# An antibody Fv on the helical face of RelE

The starting design rests mainly on VH loops H2 and H3, laid along an acidic, helical face of the addiction module toxin RelE from Weissella confusa.

Target: MEEQLTFPDGLKPVLPNVFLSRVTRFIADNDLKDISEDIYDELEAAVDFLAETNTLPPEYKLHLLVKQPWLGYLEFHLFDDILIIAKYNNRQNTFKFLWIKTHEELHDGNIE

Starting design: VH: QVQLQHSGGGLEQPGGSLRISCAASGFTVSSHAMSWVRQAPGKGLQWVSTIRRILGITHYADSVRGRFTVSRDTSKNMVYLQMNSLRVEDTALYYCVKGGSIEDFWGQGTLVTVSS VL: DIQMTQSPATLSVSPGETVTLSCRASQSVNNKLAWYRHKAGQAPMILVSGASTRASGAPARFSGSGYGTEFTLTITSLQSEDFAVYYCLQYNSRPWTFGQGTKVEVK

In silico complex, binder last:
Amino acid sequence: MEEQLTFPDGLKPVLPNVFLSRVTRFIADNDLKDISEDIYDELEAAVDFLAETNTLPPEYKLHLLVKQPWLGYLEFHLFDDILIIAKYNNRQNTFKFLWIKTHEELHDGNIE
Amino acid sequence: QVQLQHSGGGLEQPGGSLRISCAASGFTVSSHAMSWVRQAPGKGLQWVSTIRRILGITHYADSVRGRFTVSRDTSKNMVYLQMNSLRVEDTALYYCVKGGSIEDFWGQGTLVTVSS
Amino acid sequence: DIQMTQSPATLSVSPGETVTLSCRASQSVNNKLAWYRHKAGQAPMILVSGASTRASGAPARFSGSGYGTEFTLTITSLQSEDFAVYYCLQYNSRPWTFGQGTKVEVK
């Protein structure tokens, strides 16, 4: 069986205000208003799964990024071409949401 | 320990207003989606309203949209349901629900009776 | 709105029996299906979410299955606390809708 990333018990998902602003901007910039409710629903579900199970279901494809500039960040799929970039802090046991991007935006390498 | 304590239920006339409340302990109300679900006498469960953790976005069943307002007060750790223009069919036991994807938690409910 | 139809409406069984409850959706809800046990005088208790994921507080005798429009809850070796009303809930599309319930009662 394929093992997935799992974190210690008591994992704390964190949704900073800057991340929420990035979601709003991402929806506008990519003309995704028609699915904005689905995006928010899936974000709610992902936060719940992280808090409840200390991981995500396999369909989210949670994994470490291994190339610059994203080395050491986590990524999972909210949808096929909508990706969440996050960071785990082992001292606080927190899973911090940072960016929402398409594959193209991720490959462009911008960290903002 | 997660607890949800209800208050504010009672008897009201059609066309009247009532606010019911849910006091949470063991978690922060803004960290979870919070929902109201009701059960009319002799009937099954009916979803009424949700307030999301993300941006506090609210949703309502068609039967209550425009009449009911869900809200929260993080400083008091409270969830409210303001019920206006009450109808006899709003008579029910109202449950406050702490949402989740695998887990949820339901309060014991508060009874709202609407009759003339 | 997605209609959820539960069957049977009432089930009369003895303690220790194994039962299967059914829930049918009027259109696909994918795996966004939950099961609840509701004992009189108590709050509903979640048993299963995501069609087949048992909640941590739910006894191991509860198992769910299904996808799309057809779902089942199986209860093995019924206990006294299992004589209650059971509801399915679809949470795939708003408005979220419950089935009308299945009453499991002692024979």
């Amino acid at each position: 069986m394929e093992e997935q990333l799992t974190f210690p018990d008591g994992l704390k998902p964190v949704l900073p205000n800057v991340f929420l602003s990035r979601v709003t901007r991402f929806i506008a910039d990519n003309d995704l208003k028609d699915i904005s409710e689905d995006i928010y629903d899936e974000l709610e579900a992902a936060v719940d799964f992280l808090a409840e199970t200390n991981t995500l279901p396999p369909e989210y494809k949670l994994h470490l990024l291994v190339k610059q500039p994203w080395l050491g960040y986590l990524e999972f799929h909210l949808f096929d071409d909508i990706l969440i970039i996050a960071k785990y802090n082992n001292r606080q046991n927190t899973f911090k949401f940072l960016w929402i991007k398409t594959h193209e935006e991720l490959h462009d390498g911008n960290i903002e | 320990q997660v607890q949800l304590q209800h208050s504010g239920g009672g008897l009201e006339q059609p066309g009247g207003s009532l606010r019911i409340s849910c006091a949470a302990s063991g978690f922060t109300v803004s960290s979870h989606a919070m929902s109201w679900v009701r059960q009319a006498p002799g009937k099954g469960l009916q979803w009424v309203s949700t307030i999301r953790r993300i941006l506090g976005i609210t949703h309502y069943a068609d039967s209550v949209r425009g009449r009911f307002t869900v809200s929260r007060d993080t400083s008091k750790n409270m969830v409210y349901l303001q019920m206006n223009s009450l109808r006899v069919e709003d008579t029910a036991l109202y449950y406050c629900v702490k949402g989740g994807s695998i887990e949820d938690f339901w309060g014991q409910g508060t009874l709202v009776t609407v009759s003339s | 709105d997605i209609q959820m139809t539960q069957s049977p409406a009432t089930l009369s069984v003895s303690p220790g029996e194994t039962v299967t409850l059914s829930c049918r959706a009027s259109q696909s809800v994918n795996n966004k299906l939950a099961w609840y046990r509701h004992k009189a005088g108590q709050a509903p208790m979640i048993l299963v979410s995501g069609a087949s994921t048992r909640a941590s507080g739910a006894p191991a005798r509860f198992s769910g299955s299904g996808y799309g429009t057809e779902f089942t809850l199986t209860i093995t070796s019924l206990q006294s606390e299992d004589f209650a009303v059971y509801y399915c809930l679809q949470y795939n599309s708003r408005p979220w809708t419950f089935g009308q319930g299945t009453k499991v009662e002692v024979k």

Numbering is sequential along each chain, and residues without a VH or VL label belong to the target. VH R52, VH R53 and VL R94 pair with acidic side chains, VH I54 nestles among L15, Y40 and L43, and H3 meets F49 and E52. Every structure and binding effect here is computed by a model, not measured.

## The H2 and H3 loops

Q: VH R52 bonds to E37's backbone, leans on Y40 and pairs with D41, while VH E103 touches E52. What follows from R to G at position 52 with E to P at position 103?

A: The predicted effect is strongly negative. No reliable pose emerges. Glycine removes a charge partner and proline constrains the backbone, so either could be responsible.

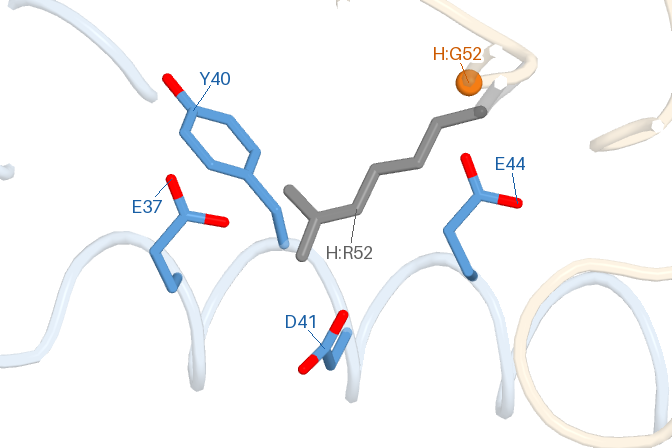
VH R to G at position 52, overlaid on the earlier pose near E37, Y40 and D41, with the old side chain gray, the new orange and target residues blue. Only one of the repeated predictions is pictured each time, with dashes for its possible hydrogen bonds; some don't hold up in repeat predictions, and the text doesn't count them.

Q: VH S101 bonds to A45's backbone, and both it and VH I102 contact F49 and E52. What about S to G at position 101 with I to M at position 102?

A: A large negative effect is predicted. The model cannot place the antibody confidently, perhaps because both edits make H3 more flexible.

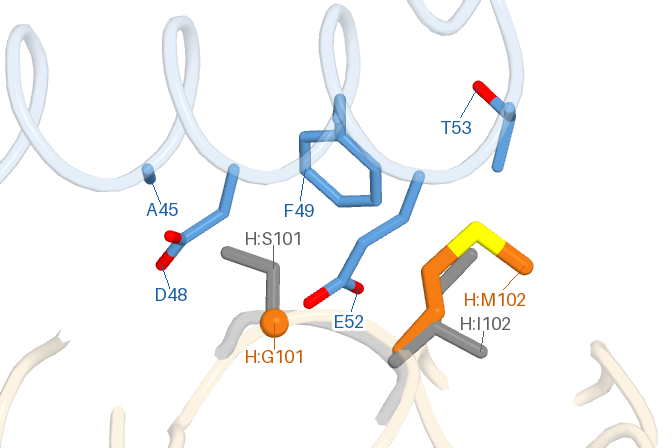
VH edits at 101 and 102 beside F49 and E52.

Q: VH I54 touches L15, Y40, L43 and E44. How does I to L at position 54 fare with S to D at position 101, also in VH?

A: The predicted effect is again strongly negative. The pose is uncertain. Aspartate may be repelled by D48 and E52, though the edits are not separated.

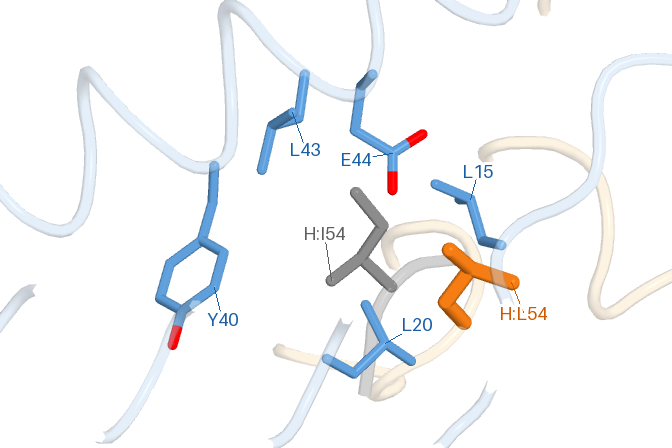
VH I to L at position 54, overlaid on the earlier pose near L15, Y40 and L43.

## The rim and the F49 patch

Q: VH S31, in H1, has no steady target contact. What does S to I at position 31 do?

A: Its predicted effect is strongly negative. No dependable pose forms, which the contacts do not explain.

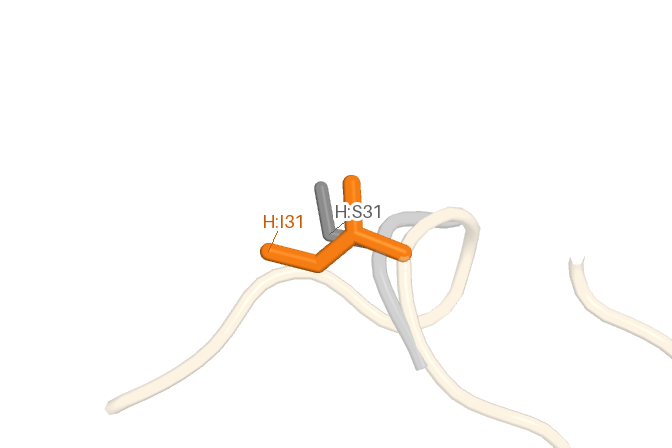
VH S to I at position 31, with no target residue close enough to draw.

Q: VH S101 sits by A45, F49 and E52, whereas VL S93 makes no lasting contact. What comes of VH S to A at position 101 with VL S to K at position 93?

A: The predicted effect is positive, and this variant becomes the running best. VH A101 gives up the A45 bond, rests against D48 and F49, and keeps its backbone bond to E52. VH E103 gains a backbone bond to E52. VL K93 has no steady partner here. A snug methyl group or the added positive charge could each help.

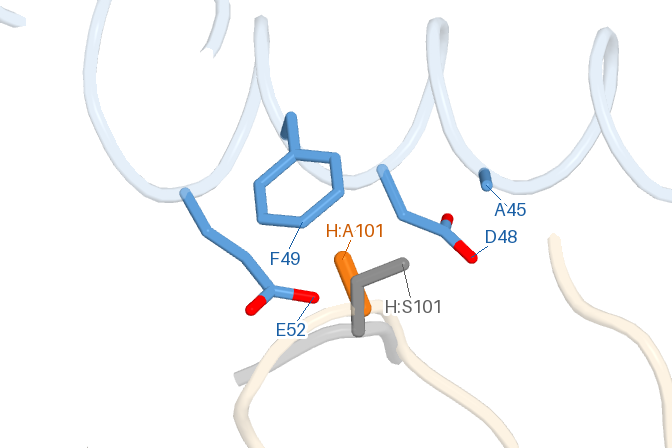
VH S to A at position 101 beside D48, F49 and E52.

## The hydrophobic contacts

Q: VH I54 lies among L15, Y40 and L43, and VH G100 grazes D48 and E52. What about I to M at position 54 with G to N at position 100?

A: The pair has a large negative predicted effect. The pose becomes unreliable, possibly because one of these sites lacks room for the new shape.

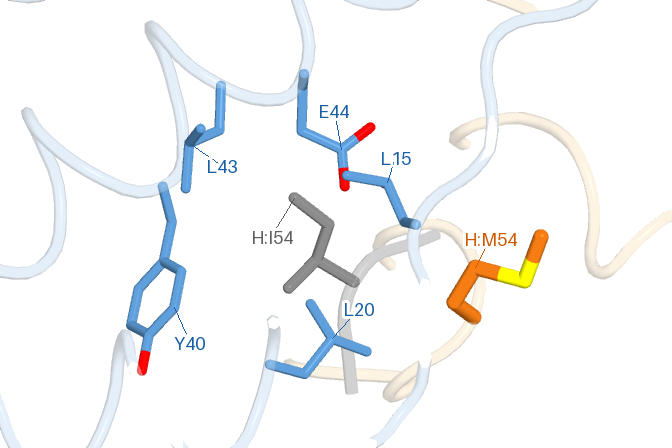
VH I to M at position 54, overlaid on the earlier pose near L15, Y40 and L43.

Q: Beside VH I54, VH L55 leans on Y40. How does I to L at position 54 fare with L to V at position 55?

A: The predicted effect is strongly negative. VH L54 keeps isoleucine's contacts, but VH V55 misses Y40, and VH R53 loses its salt bridge and a backbone bond to E44. Valine may be too short, or either edit may shift the loop.

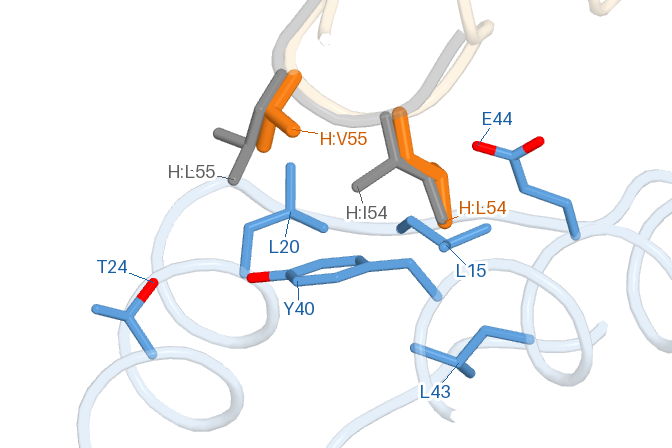
VH edits at 54 and 55 beside L15, Y40 and E44.

Q: VH I57 touches Y40, and VH I102 meets F49 and E52. What follows from I to S at position 57 with I to L at position 102?

A: A positive effect is predicted, so both edits enter the running best. VH S57 releases Y40, while VH L102 preserves the old contacts. VH R52 gains a salt bridge to E37 and reaches E44, and VH H59 hydrogen-bonds to E37. Less bulk may let H2 settle, though neither edit is tested alone.

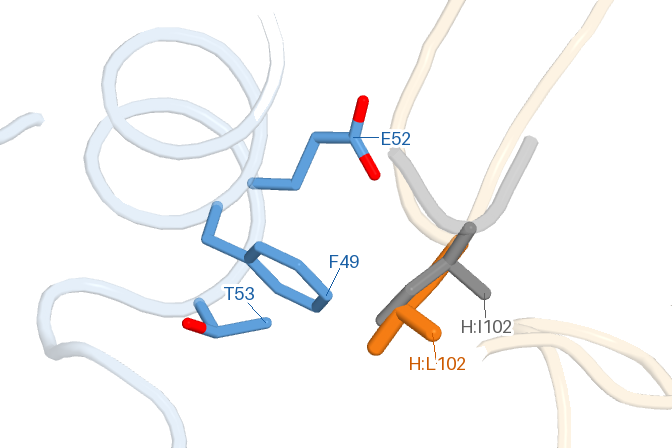
VH I to L at position 102 beside F49, E52 and T53.

## The acidic ridge

Q: VH R52 now pairs with E37 and D41 and touches Y40 and E44. What does R to L at position 52 do?

A: The predicted effect is negative. Leucine keeps only E44, and a salt bridge that the running best makes from VL K93 to D38 disappears. An uncharged side chain seems ill suited to these carboxylates.

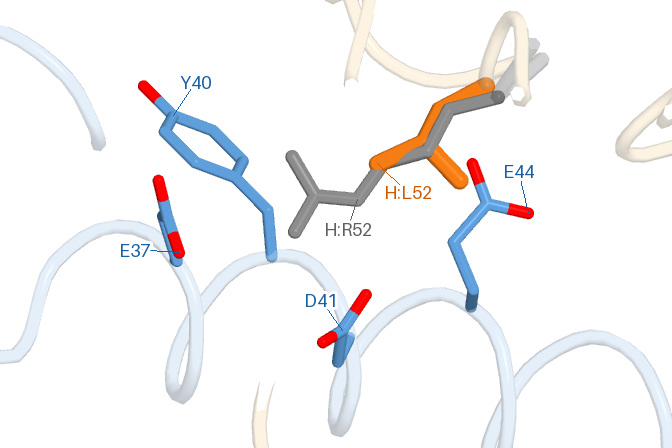
VH R to L at position 52 among E37, Y40, D41 and E44.

Q: VH G100 skims D48 and E52, and VL R94 pairs with D41. What about VH G to R at position 100 with VL R to H at position 94?

A: Together they have a negative predicted effect. VH R100 pairs with D41, to which VL H94 offers just a hydrogen bond. VH A101 and VH E103 lose contacts with E52, suggesting that H3 is displaced.

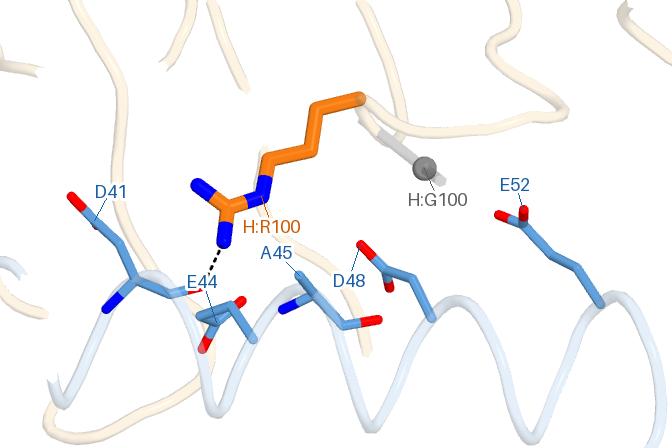
VH G to R at position 100 near D41, E44 and D48.

Q: VH G99 brushes D48, and VH A101 contacts D48, F49 and E52. What comes of G to L at position 99 with A to S at position 101?

A: The effect is predicted to be strongly negative. VH L99 finds no partner. VH S101 and VH K98 engage E52, but VH positions 101 and 102 both leave F49. The new polar contacts apparently cannot replace that packing.

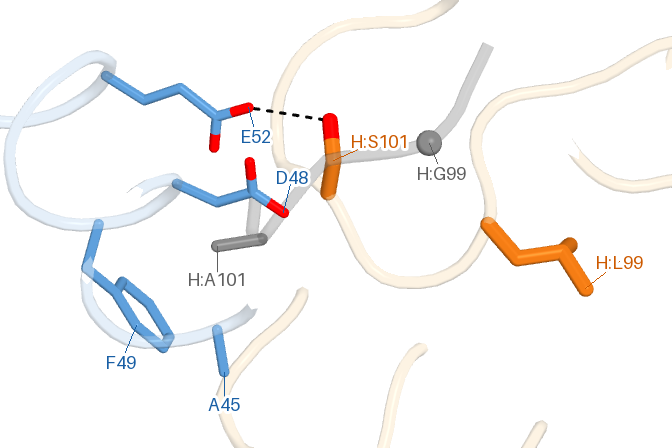
VH edits at 99 and 101 near D48, F49 and E52.

Q: VH R52 spans E37, Y40, D41 and E44. What happens with R to K at position 52?

A: The predicted effect is negative. Lysine holds D41 and E44 but loses E37 and Y40, and neighbouring hydrogen bonds from VH R53 and VH H59 break. Arginine's broad, flat tip probably matters as well as its charge.

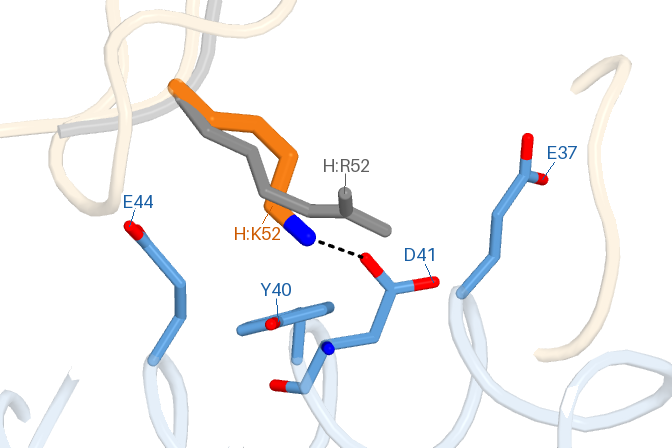
VH R to K at position 52 among E37, Y40, D41 and E44.

Q: VH G100 only grazes D48 and E52. How does G to R at position 100 fare alone?

A: A large negative effect is predicted. Arginine pairs with D48 and touches E44 and A45, but VH A101 loses F49 and E52, and VH R53 loses a bond to E44's backbone. Its bulk likely pries the loops away.

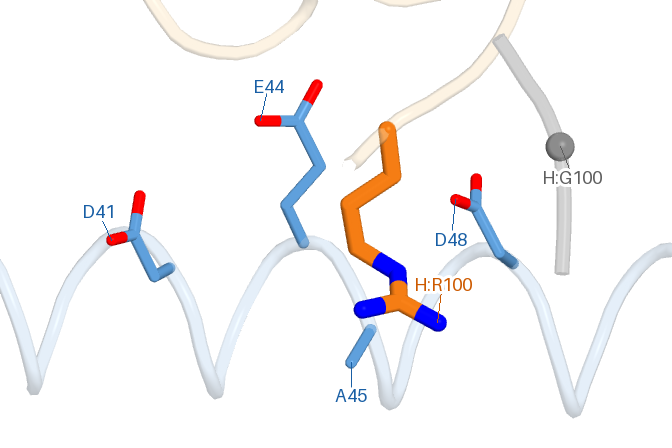
VH G to R at position 100 near E44, A45 and D48, with the old binder overlaid on the new pose.

Q: VH R53 pairs with E44 and D48 and touches V47, while VL K93 pairs with D38. What about VH R to N at position 53 with VL K to N at position 93?

A: The predicted effect is negative. Of their contacts, only the bond from VH N53's backbone to E44 survives. Asparagine presumably lacks the necessary reach and charge.

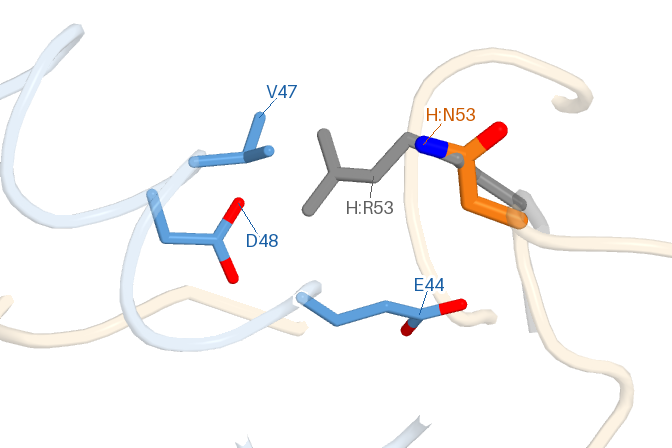
VH R to N at position 53 beside E44, V47 and D48.

Q: VH R52 pairs with E37 and D41, and VH H59 bonds to E37. What follows from R to G at position 52 with H to N at position 59?

A: This variant's predicted effect is strongly negative. Both new residues hardly reach the target, and salt bridges from VH R53 to E44 and VL K93 to D38 vanish. Losing E37 and D41 may loosen the surrounding network.

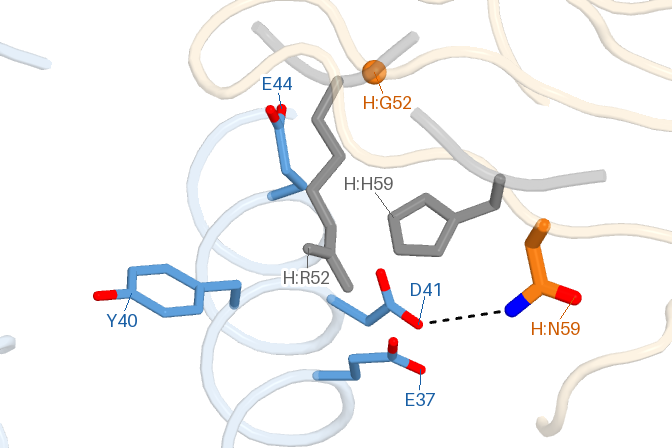
VH edits at 52 and 59 near E37, Y40 and D41.

Q: VH G100 brushes D48 and E52, and VL W96 brushes D41. What comes of VH G to E at position 100 with VL W to Y at position 96?

A: The model predicts a large negative effect. It finds no convincing pose. Glutamate plausibly brings both crowding and repulsion, while tyrosine's share is unknown.

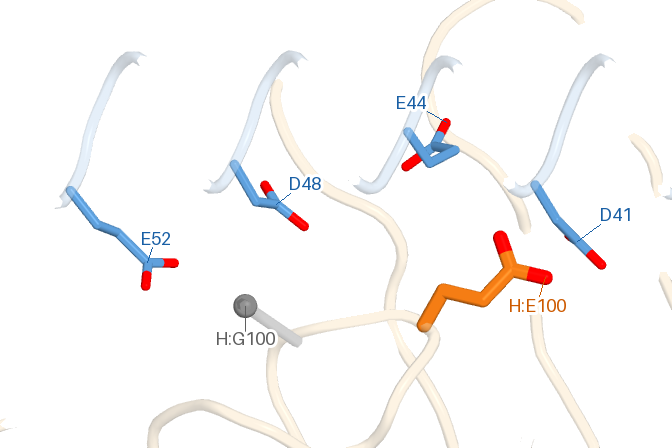
VH G to E at position 100, overlaid on the earlier pose near D48 and E52.

Q: VH R52 pairs with E37 and D41, and VH E103 bonds through its backbone to the like-charged E52. What about R to K at position 52 with E to L at position 103?

A: The predicted effect is strongly negative. No trustworthy pose remains. Lysine alone costs less, so leucine probably adds harm despite removing a like charge.

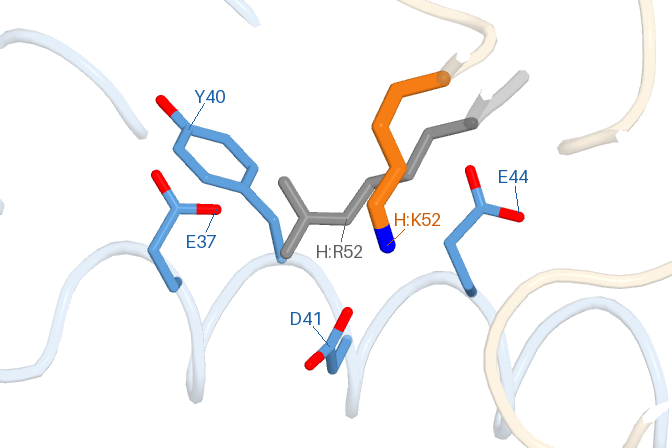
VH R to K at position 52, overlaid on the earlier pose near E37 and D41.

## The H1 loop

Q: VH S31 still has no steady contact. What does S to I at position 31 do in the running best?

A: Here the predicted effect is positive, and the edit is kept. Isoleucine makes no steady contact itself, but VH R53 gains L15, VH S57 gains Y40 and VL W96 gains D41. Some hydrogen bonds to E37 and E52 lapse. The benefit appears indirect and, given this edit's earlier result, dependent on the surrounding sequence.

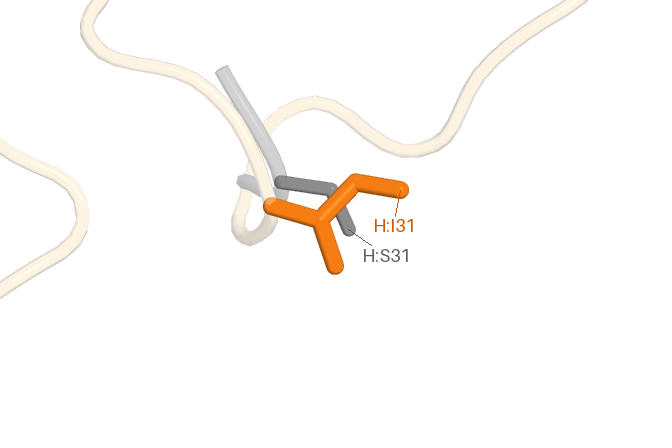
VH S to I at position 31, with no target residue within drawing range.

## The whole interface

That last variant is the overall best, with a confident modelled pose and a large predicted gain over the start. It carries VH I31, VH S57, VH A101, VH L102 and VL K93.

Final design: VH: QVQLQHSGGGLEQPGGSLRISCAASGFTVSIHAMSWVRQAPGKGLQWVSTIRRILGSTHYADSVRGRFTVSRDTSKNMVYLQMNSLRVEDTALYYCVKGGALEDFWGQGTLVTVSS VL: DIQMTQSPATLSVSPGETVTLSCRASQSVNNKLAWYRHKAGQAPMILVSGASTRASGAPARFSGSGYGTEFTLTITSLQSEDFAVYYCLQYNKRPWTFGQGTKVEVK

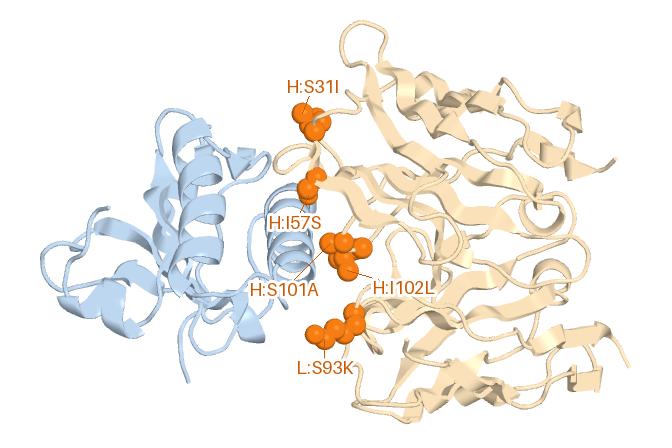
The final complex, with the target pale blue, the binder pale orange and changed side chains as orange spheres.

The predictions favor long, positive side chains along the acidic ridge: VH R52 for E37 and D41, and VH R53 for E44 and D48. VL K32, VL K93 and VL R94 add salt bridges to E42, D38 and D41. They also favor hydrophobic VH I54 and VH L55 over the patch around L15, L20, Y40 and L43. At F49, the best design uses small VH A101 beside VH L102, both bonding to E52 through their backbones.

The modelled results argue against replacing VH R52, even with lysine, enlarging the glycines at VH 99 and 100, or adding acids to H3, though much of that evidence comes from paired edits. A new salt bridge is not expected to pay if it pulls H3 away from F49 and E52.